# A helical minibinder against a Daphnia CUB domain-containing protein

The target was a CUB domain-containing protein from Daphnia, and the sequence used may represent just one of its domains.

Target sequence: MIQFRTPEIKNSKTFNWRITTITPTVQYLVGEKGTLKSPNYPATYPDSSDFRWNIVTAPHTKIQLLFALLETQEEFDFLYVYDGPTINSQLLLEKSGSEPLPFAVNSSTNQVLVRLTSDEAKAFPGFLAVYSTL

Starting binder, 63 residues: QSEIQKLLIKLFELKDKIEEAGDDASEEDKKEFEKLLKELKQMMKESDDVSDPMRAMLKILEQ

The predicted pose of the binder on its target:
């Protein structure tokens, strides 16, 4: 769960803190190949969000993740790829903005976490990616 | 930027649309997919600028 504080001004008498939580939206992708895309693709992804895709393939396999499109708000909205099932796994990619396309990210395990975070402002198409088992 | 990149995006968008529709997938979309796939293969054959990720994507589209 991601939390951040926003101030709330209440009828000019007191200043109260409101905690706005961003609960991750998690999808599980199980199988030897598949497609993943940002929410609303090809339209723009939602603001103030944390979307996650857990890719799980057969034991003793590895994953090749191929990005056909990546467009986010540079310096504010990030795509992460982790070599494992959690955000504590080794980070393989941290990108904002755009990339020379297409590009590949290869895991060392049979589990990858793809994560897209967005702030409260401007959104873009996000990403379109495919994965296959190595 | 390249025409190959544009075709790759279109092909994966169309593949995903066809797969999401399942039995309801239109024959027009399936024919367009096959048409664009042939165009992609020809462009890649004639180009000096085909990356390894592009080749991997083509392999996936042919499955």
């Amino acid at each position: 769960m991601i939390q951040f504080r926003t101030p709330e001004i209440k009828n000019s008498k007191t200043f109260n803190w409101r905690i706005t939580t961003i609960t991750p939206t998690v999808q599980y992708l199980v199988g030897e190949k598949g497609t993943l895309k940002s929410p609303n693709y090809p339209a723009t992804y939602p603001d103030s969000s944390d979307f996650r895709w857990n890719i799980v393939t057969a034991p003793h396999t590895k994953i090749q993740l191929l990005f056909a499109l990546l467009e986010t708000q540079e310096e504010f909205d990030f795509l992460y790829v982790y070599d494992g099932p959690t955000i504590n796994s080794q980070l393989l990619l941290e990108k904002s903005g755009s990339e020379p396309l297409p590009f590949a990210v290869n895991s060392s395990t049979n589990q990858v976490l793809v994560r897209l975070t967005s702030d409260e402002a401007k959104a873009f198409p996000g990403f379109l990616a495919v994965y296959s088992t190595l | 930027q390249s025409e190959i990149q544009k075709l790759l995006i279109k092909l994966f968008e169309l593949k995903d649309k066809i797969e999401e529709a399942g039995d309801d997938a239109s024959e027009e979309d399936k024919k367009e997919f096959e048409k664009l796939l042939k165009e992609l293969k020809q462009m890649m054959k004639e180009s000096d600028d085909v990356s390894d990720p592009m080749r991997a994507m083509l392999k996936i589209l042919e499955q």

The site lay across a face of β-strands and the adjoining loops. It combined nonpolar target residues, including Leu66, Ala68, Pro102 and Val130, with a more polar edge bearing Lys33, Thr35, Lys37 and Tyr41. The binder approached it with helices 1 and 3.

All structures were computed, and every effect on binding was a judgment drawn from a modelled interface rather than a measurement. Each variant was built on and compared with the incumbent, the best design up to that point. Mutations always refer to the binder, and their contact partners to the target.

## The loop around target Pro102

The first variant combined Gln5→Met and Met54→Arg. Gln5 in helix 1 had rested against Leu101, and Met54 in helix 3 against Pro102. The result was a large predicted loss. Met5 shifted to Ala68 and Pro102, and Arg54 stayed on Pro102, but binder Pro53 and Met57 lost touch with Phe103 and Phe67, respectively. A charge beside this nonpolar loop may have been costly, though the two mutations could not be separated.

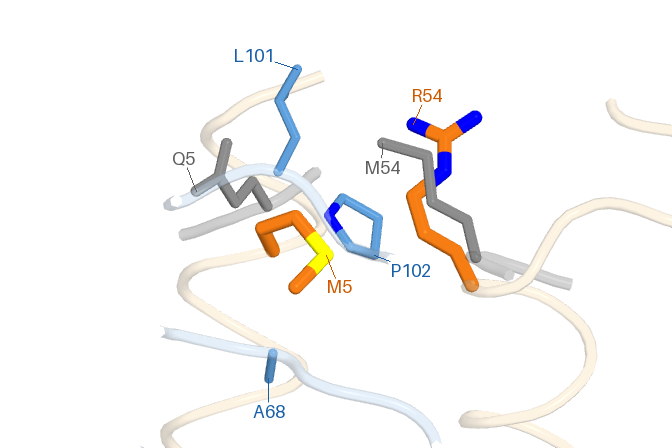
Gln5→Met and Met54→Arg near target Ala68, Leu101 and Pro102, with old side chains gray, new ones orange and target residues blue. The close-ups each come from a single predicted structure, whose polar contacts are dashed; the text counts only contacts that most of the models share.

Ser51→Thr altered a loop residue that grazed Pro102, while Met54→Tyr replaced a closer partner of the same proline. This variant was a much poorer predicted binder. Thr51 made no lasting contact, Tyr54 still met Pro102, and binder Gln5 left Leu101. A rigid ring perhaps fitted less easily than flexible methionine.

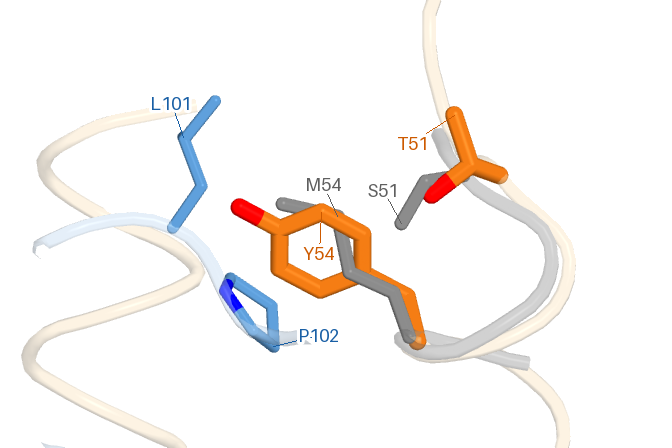
Met54→Tyr and Ser51→Thr beside target Leu101 and Pro102.

Leu8→Ala shortened a side chain that brushed Pro102, and Pro53→Leu replaced the residue lying against Pro102 and Phe103. Together they were expected to reduce affinity sharply. The model found no reliable placement for the binder, so the cause could not be read from contacts.

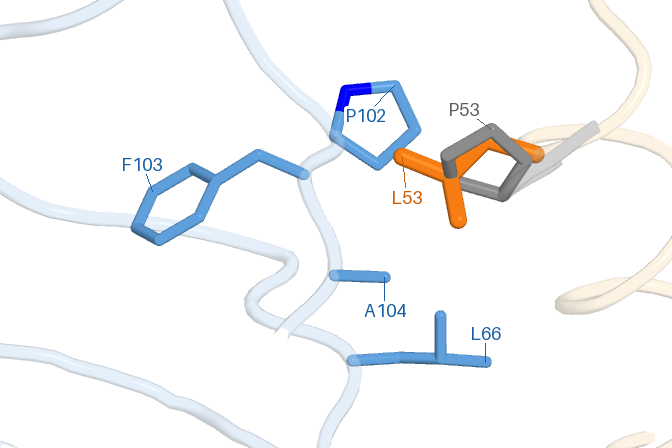
Pro53→Leu with target Leu66, Pro102, Phe103 and Ala104.

## Helix 1 and the edge at target Tyr41 and Lys37

Leu8→Ala was next paired with Glu13→Asp. Leu8 had skimmed Pro102, and Glu13 had leaned on and hydrogen-bonded to Tyr41. A predicted loss followed. Asp13 kept both interactions, but Ala8 made no stable contact, and the salt bridge from binder Glu20 to Lys37 disappeared. The shorter side chains may have let helix 1 settle differently.

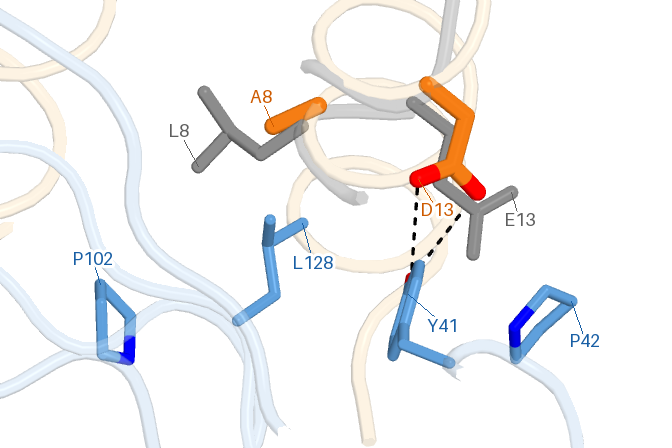
Glu13→Asp and Leu8→Ala with target Tyr41, Pro42, Pro102 and Leu128.

Leu8→Asp put a charge at the position near Pro102, and Asp16→Asn removed one from a residue that touched Thr35 and formed a salt bridge with Lys37. Predicted affinity fell steeply. Asn16 hydrogen-bonded to Thr35 but lost the bridge, Asp8 only grazed Pro102, and nonpolar contacts with Ala68 and Phe67 lapsed elsewhere. Both the missing ion pair and a carboxylate in nonpolar surroundings were plausible causes.

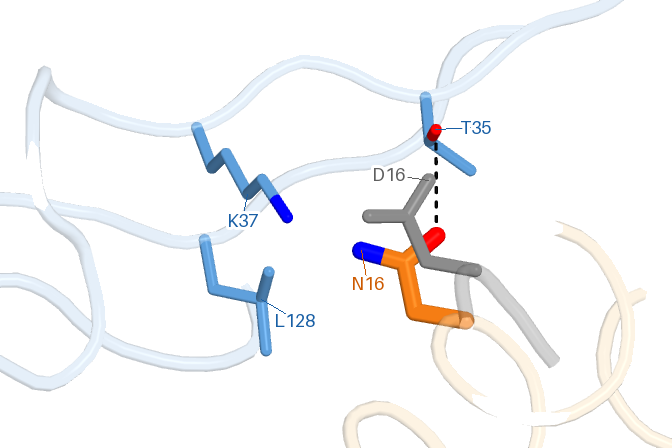
Asp16→Asn near target Thr35, Lys37 and Leu128.

Glu13→Phe and Glu20→Asp changed the partners of Tyr41 and Lys37, respectively. The pair made a poorer predicted binder. Phe13 lay against Tyr41 and Pro42 without the hydrogen bond, while Asp20 had no regular partner. Aspartate, one methylene shorter than glutamate, probably could not reach the lysine.

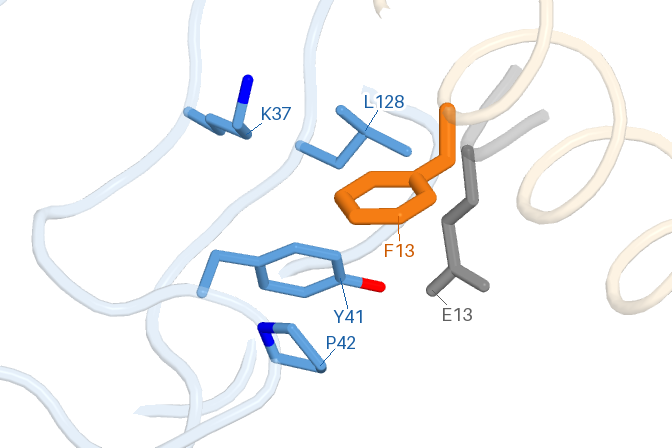
Glu13→Phe among target Lys37, Tyr41, Pro42 and Leu128.

Gln5→Phe replaced the neighbor of Leu101, and Gln63→Asp replaced the terminal residue, which had hydrogen-bonded to Lys33. The predicted loss was large. No dependable binding arrangement emerged, leaving the damage unexplained by contacts.

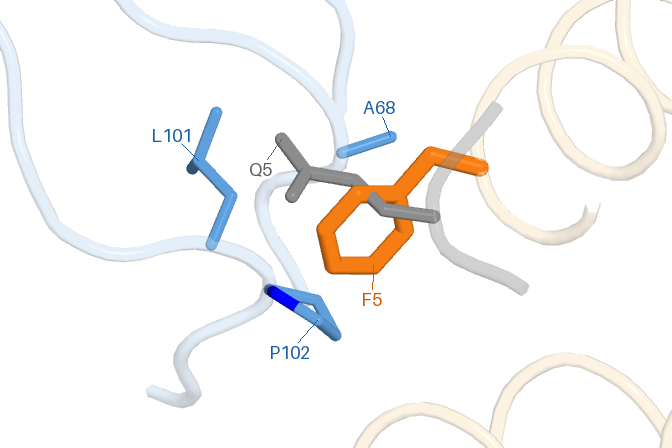
Gln5→Phe near target Ala68, Leu101 and Pro102.

Leu8→Phe enlarged the residue skimming Pro102, while Glu13→Leu removed the group hydrogen-bonding to Tyr41. Predicted binding was essentially unchanged, and the incumbent stayed. Phe8 made no persistent contact, Leu13 touched Tyr41 and Leu128, and binder Glu20 lost its salt bridge. The Tyr41 hydrogen bond thus seemed dispensable, perhaps because nonpolar contact compensated.

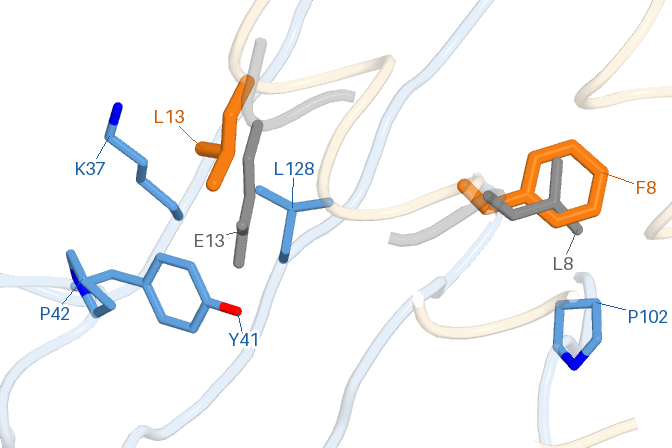
Glu13→Leu and Leu8→Phe with target Lys37, Tyr41, Pro42, Pro102 and Leu128.

Asp16→Glu lengthened the acid that met Thr35 and Lys37, and Ser51→Ala trimmed the loop residue brushing Pro102. These mutations were expected to reduce affinity. Glu16 still touched Thr35 but no longer paired with Lys37, and Ala51 had no settled contact. The bridge apparently depended on side-chain length as well as charge.

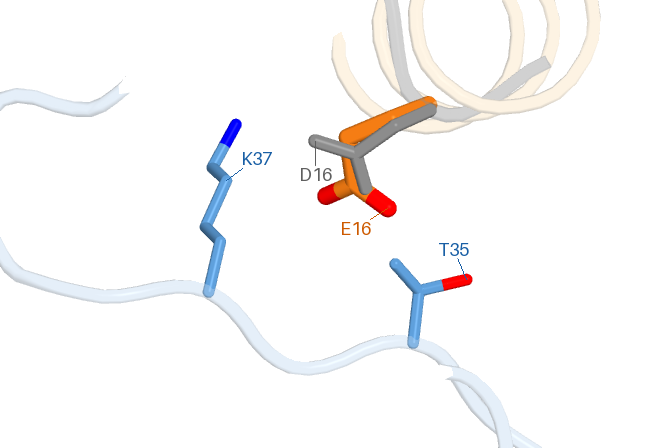
Asp16→Glu beside target Thr35 and Lys37.

## The strand face and target Lys33

Glu20→Asn neutralized the other partner of Lys37, while Ala56→Leu enlarged a helix 3 residue resting on Leu66. This too was a predicted loss. Asn20 lost the bridge, Leu56 stayed against Leu66, and binder Ile60 parted from Ser132. Either the lost ion pair or extra bulk nudging helix 3 could have been responsible.

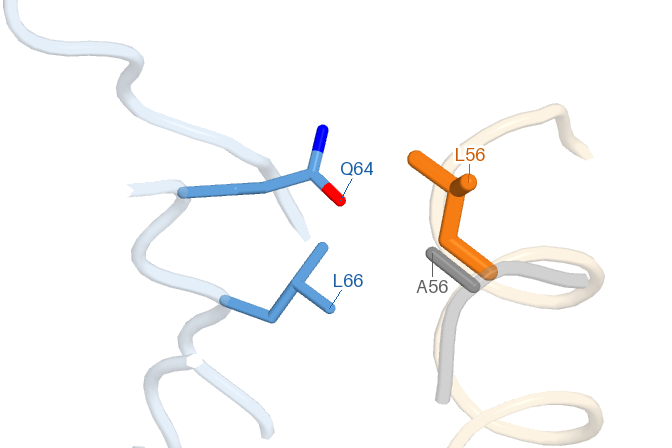
Ala56→Leu next to target Gln64 and Leu66.

Ile9→Val and Gln63→Asn each removed one carbon. Ile9 had sat against Ala68 and Leu69, and Gln63 had hydrogen-bonded to Lys33. The variant was expected to enhance affinity and became the incumbent. Val9 retained both partners, Asn63 only brushed Lys33, and binder Gln5 gained a hydrogen bond to the backbone of Ala68. Valine may have let helix 1 sit closer, although neither mutation was tested alone.

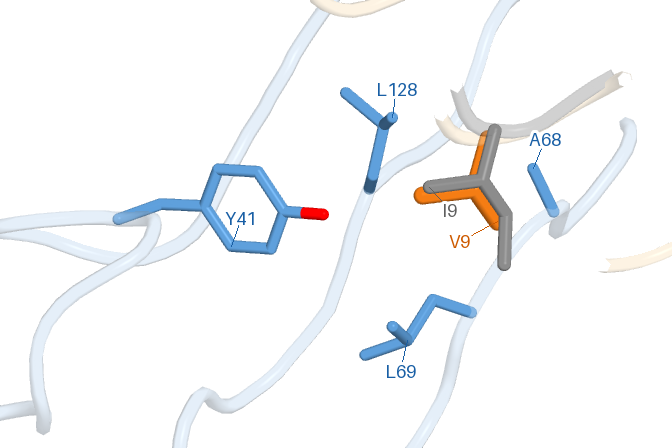
Ile9→Val with target Tyr41, Ala68, Leu69 and Leu128.

Gln5→Asp and Ile60→Val came next. In the new incumbent, Gln5 bonded to the Ala68 backbone and touched Leu101 and Pro102, while Ile60 met Val130 and Ser132. The variant was a far poorer predicted binder. Asp5 lost the hydrogen bond and only skimmed the loop, and Val60 made faint contact with Leu66 and Val130. Thinner packing under helix 3 was one possible cause.

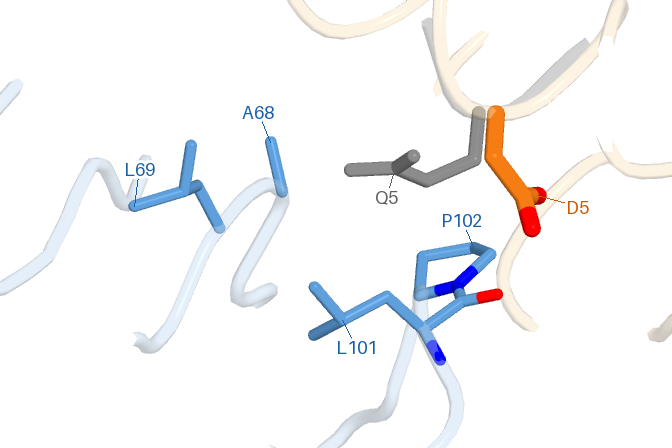
Gln5→Asp near target Ala68, Leu69, Leu101 and Pro102.

Gln5→Leu changed that same partner of Ala68, Leu101 and Pro102, and Pro53→Lys replaced the residue against Pro102 and Phe103. Predicted affinity declined. Leu5 kept its neighbors without the hydrogen bond, and Lys53 additionally reached Leu66 and Ala104, but binder Ala56 and Met57 lost contact with Leu66 and Phe67, respectively. The lysine may have spread at the expense of the rest of helix 3.

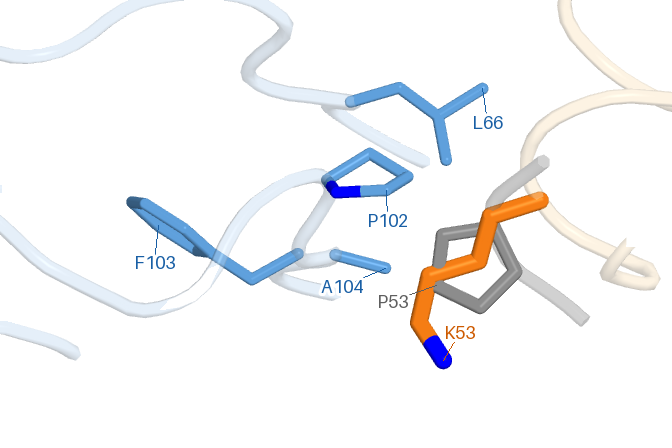
Pro53→Lys with target Leu66, Pro102, Phe103 and Ala104.

Met57→Tyr replaced a side chain spanning Leu66, Phe67, Ala68 and Pro102, and Asn63→Glu put an acid where asparagine had grazed Lys33. A large predicted loss resulted. Glu63 did form a salt bridge with Lys33, but Tyr57 traded Phe67 and Pro102 for Val130, and binder Val9 left Ala68. The ring may have wedged the helices out of position, at a cost the new ion pair did not repay.

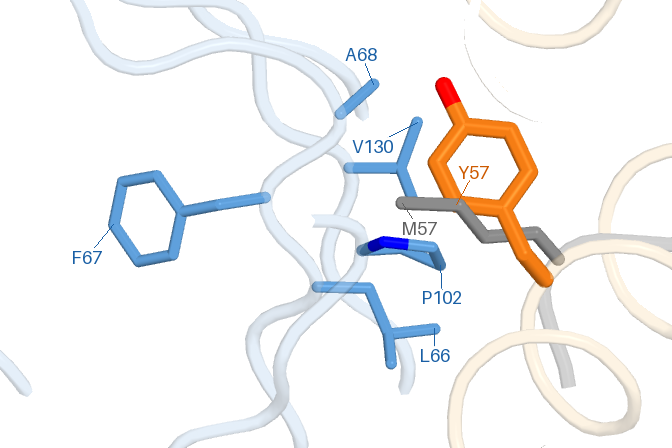
Met57→Tyr among target Leu66, Phe67, Ala68, Pro102 and Val130.

Phe12→Val shrank the helix 1 residue lying on Val130, and Lys15→Met changed one with no consistent target contact. The outcome was a predicted gain, and this variant became the incumbent. Val12 touched Leu128 and Val130, while Met15 lay along Lys33, Gly34 and Thr35. Binder Asp16 added a hydrogen bond to Thr35 and Leu8 settled against Pro102, although Met57 lost Phe67 and Pro102. The smaller residue probably allowed a closer approach, and methionine removed a positive charge near Lys33, but their shares were not separable.

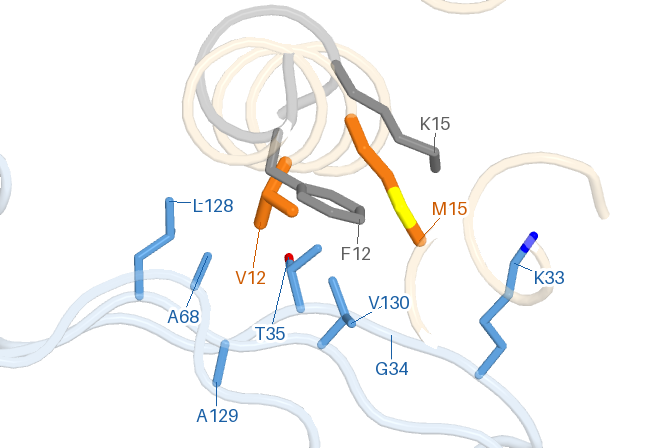
Phe12→Val and Lys15→Met over target Lys33, Gly34, Thr35, Leu128 and Val130.

## Target Leu101 and Pro102 revisited

Gln5→Asp was combined with Leu8→His. Gln5 had bonded to the Ala68 backbone and touched Leu101, and Leu8 now rested on Pro102. The pair was expected to reduce affinity greatly. The binder could not be placed with confidence, so contacts offered no explanation.

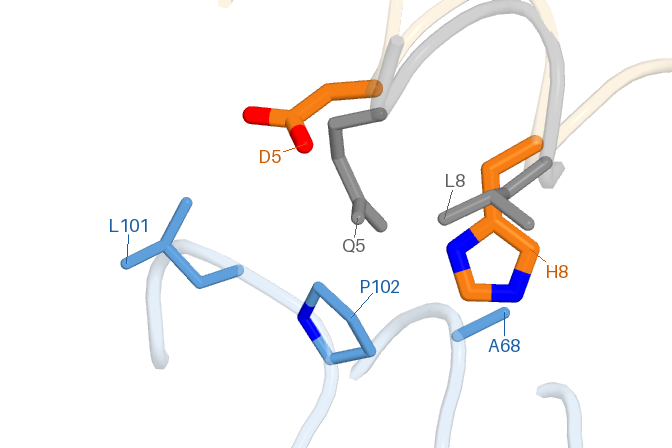
Leu8→His and Gln5→Asp, superimposed on the earlier design's pose, near target Ala68, Leu101 and Pro102.

Gln5→Asp, again replacing the partner of Ala68 and Leu101, was then joined by Ser51→Thr at the fringe of Pro102. Predicted affinity held about level, and the incumbent was kept. Asp5 lost the backbone hydrogen bond and merely grazed Leu101 and Pro102, while Thr51 made no lasting contact. This tolerance cast suspicion on the earlier companions of these mutations: Leu8→His and, in older backgrounds, Ile60→Val and Met54→Tyr.

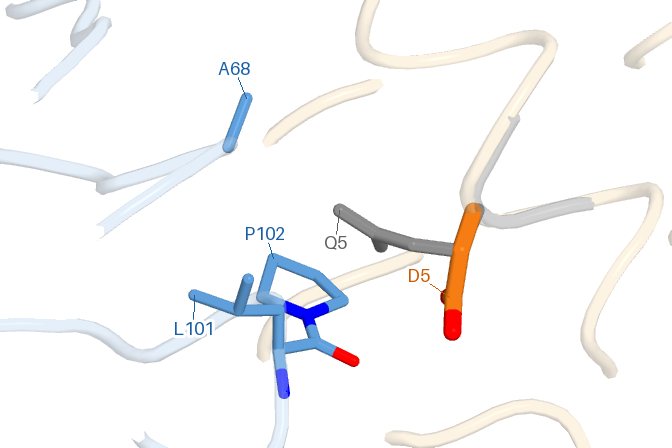
Gln5→Asp beside target Ala68, Leu101 and Pro102.

Lys35→Arg changed a helix 2 residue with no regular target contact, and Met54→Gln changed a partner of Pro102. There was no appreciable predicted change, so neither was carried forward. Arg35 stayed uninvolved, Gln54 kept the proline contact, and binder Met57 regained its own. Glutamine, uncharged and similar in length to methionine, seemed to fit where arginine and tyrosine may not have.

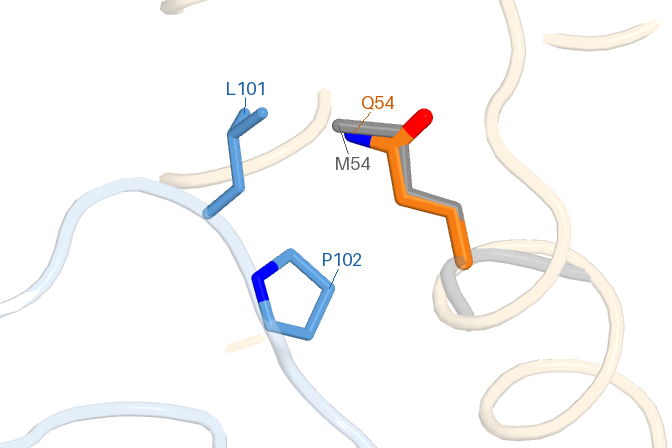
Met54→Gln near target Leu101 and Pro102.

Leu8→His and Met54→Gln together altered residues that both rested on Pro102. This was a much poorer predicted binder, and the model gave no trustworthy placement. Each companion of Leu8→His had been tolerated in another pairing on this incumbent, making histidine the likely cause. Its polar ring probably suited the proline's nonpolar surface badly.

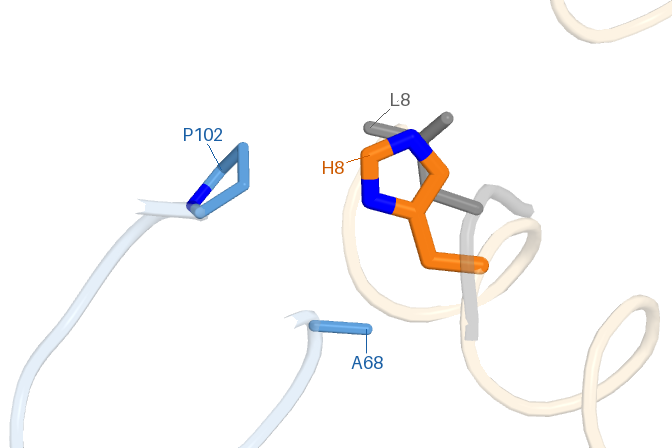
Leu8→His, superimposed on the earlier design's pose, near target Ala68 and Pro102.

## What the target asked of a binder

The best design carried Ile9→Val, Phe12→Val, Lys15→Met and Gln63→Asn. It was a far better predicted binder than the start, with a confidently modelled interface.

Final sequence: QSEIQKLLVKLVELMDKIEEAGDDASEEDKKEFEKLLKELKQMMKESDDVSDPMRAMLKILEN

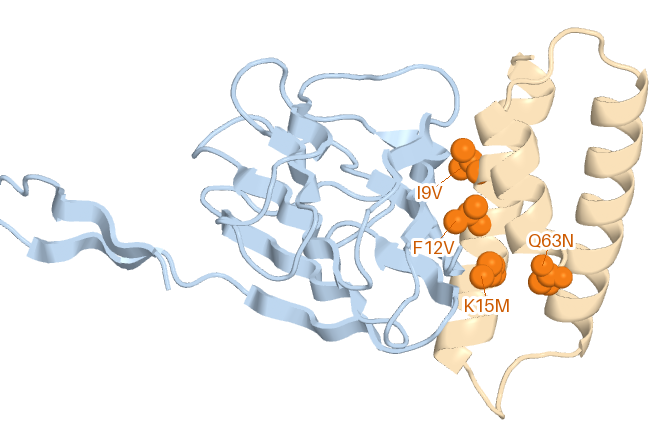
The whole final complex, with the target pale blue, the binder pale orange and side chains differing from the start as orange spheres.

The predictions favored compact nonpolar side chains where helix 1 crossed the strands: binder Val9 against target Ala68, and Val12 against Leu128 and Val130. Beside them, Met15 covered target Lys33 to Thr35. At the polar edge they favored acids of the right reach, Asp16 and Glu20, for target Lys37, while binder Glu19 hydrogen-bonded to Thr35. On helix 3 they favored keeping Pro53 against target Pro102 and Phe103, small Ala56 against Leu66, and flexible Met57 and full-sized Ile60 across Leu66 and Val130.

Binder position 8 appeared to need a sizeable nonpolar residue, and position 54 an uncharged, flexible one, both facing target Pro102. Positions 5, 13 and 51 tolerated some substitutions. The predictions argued against polar residues at 8, aromatic rings at 54 or 57, acids at 63, and changes to the length or charge of the Lys37 partners. Because mutations always came in pairs, these preferences remained inferences.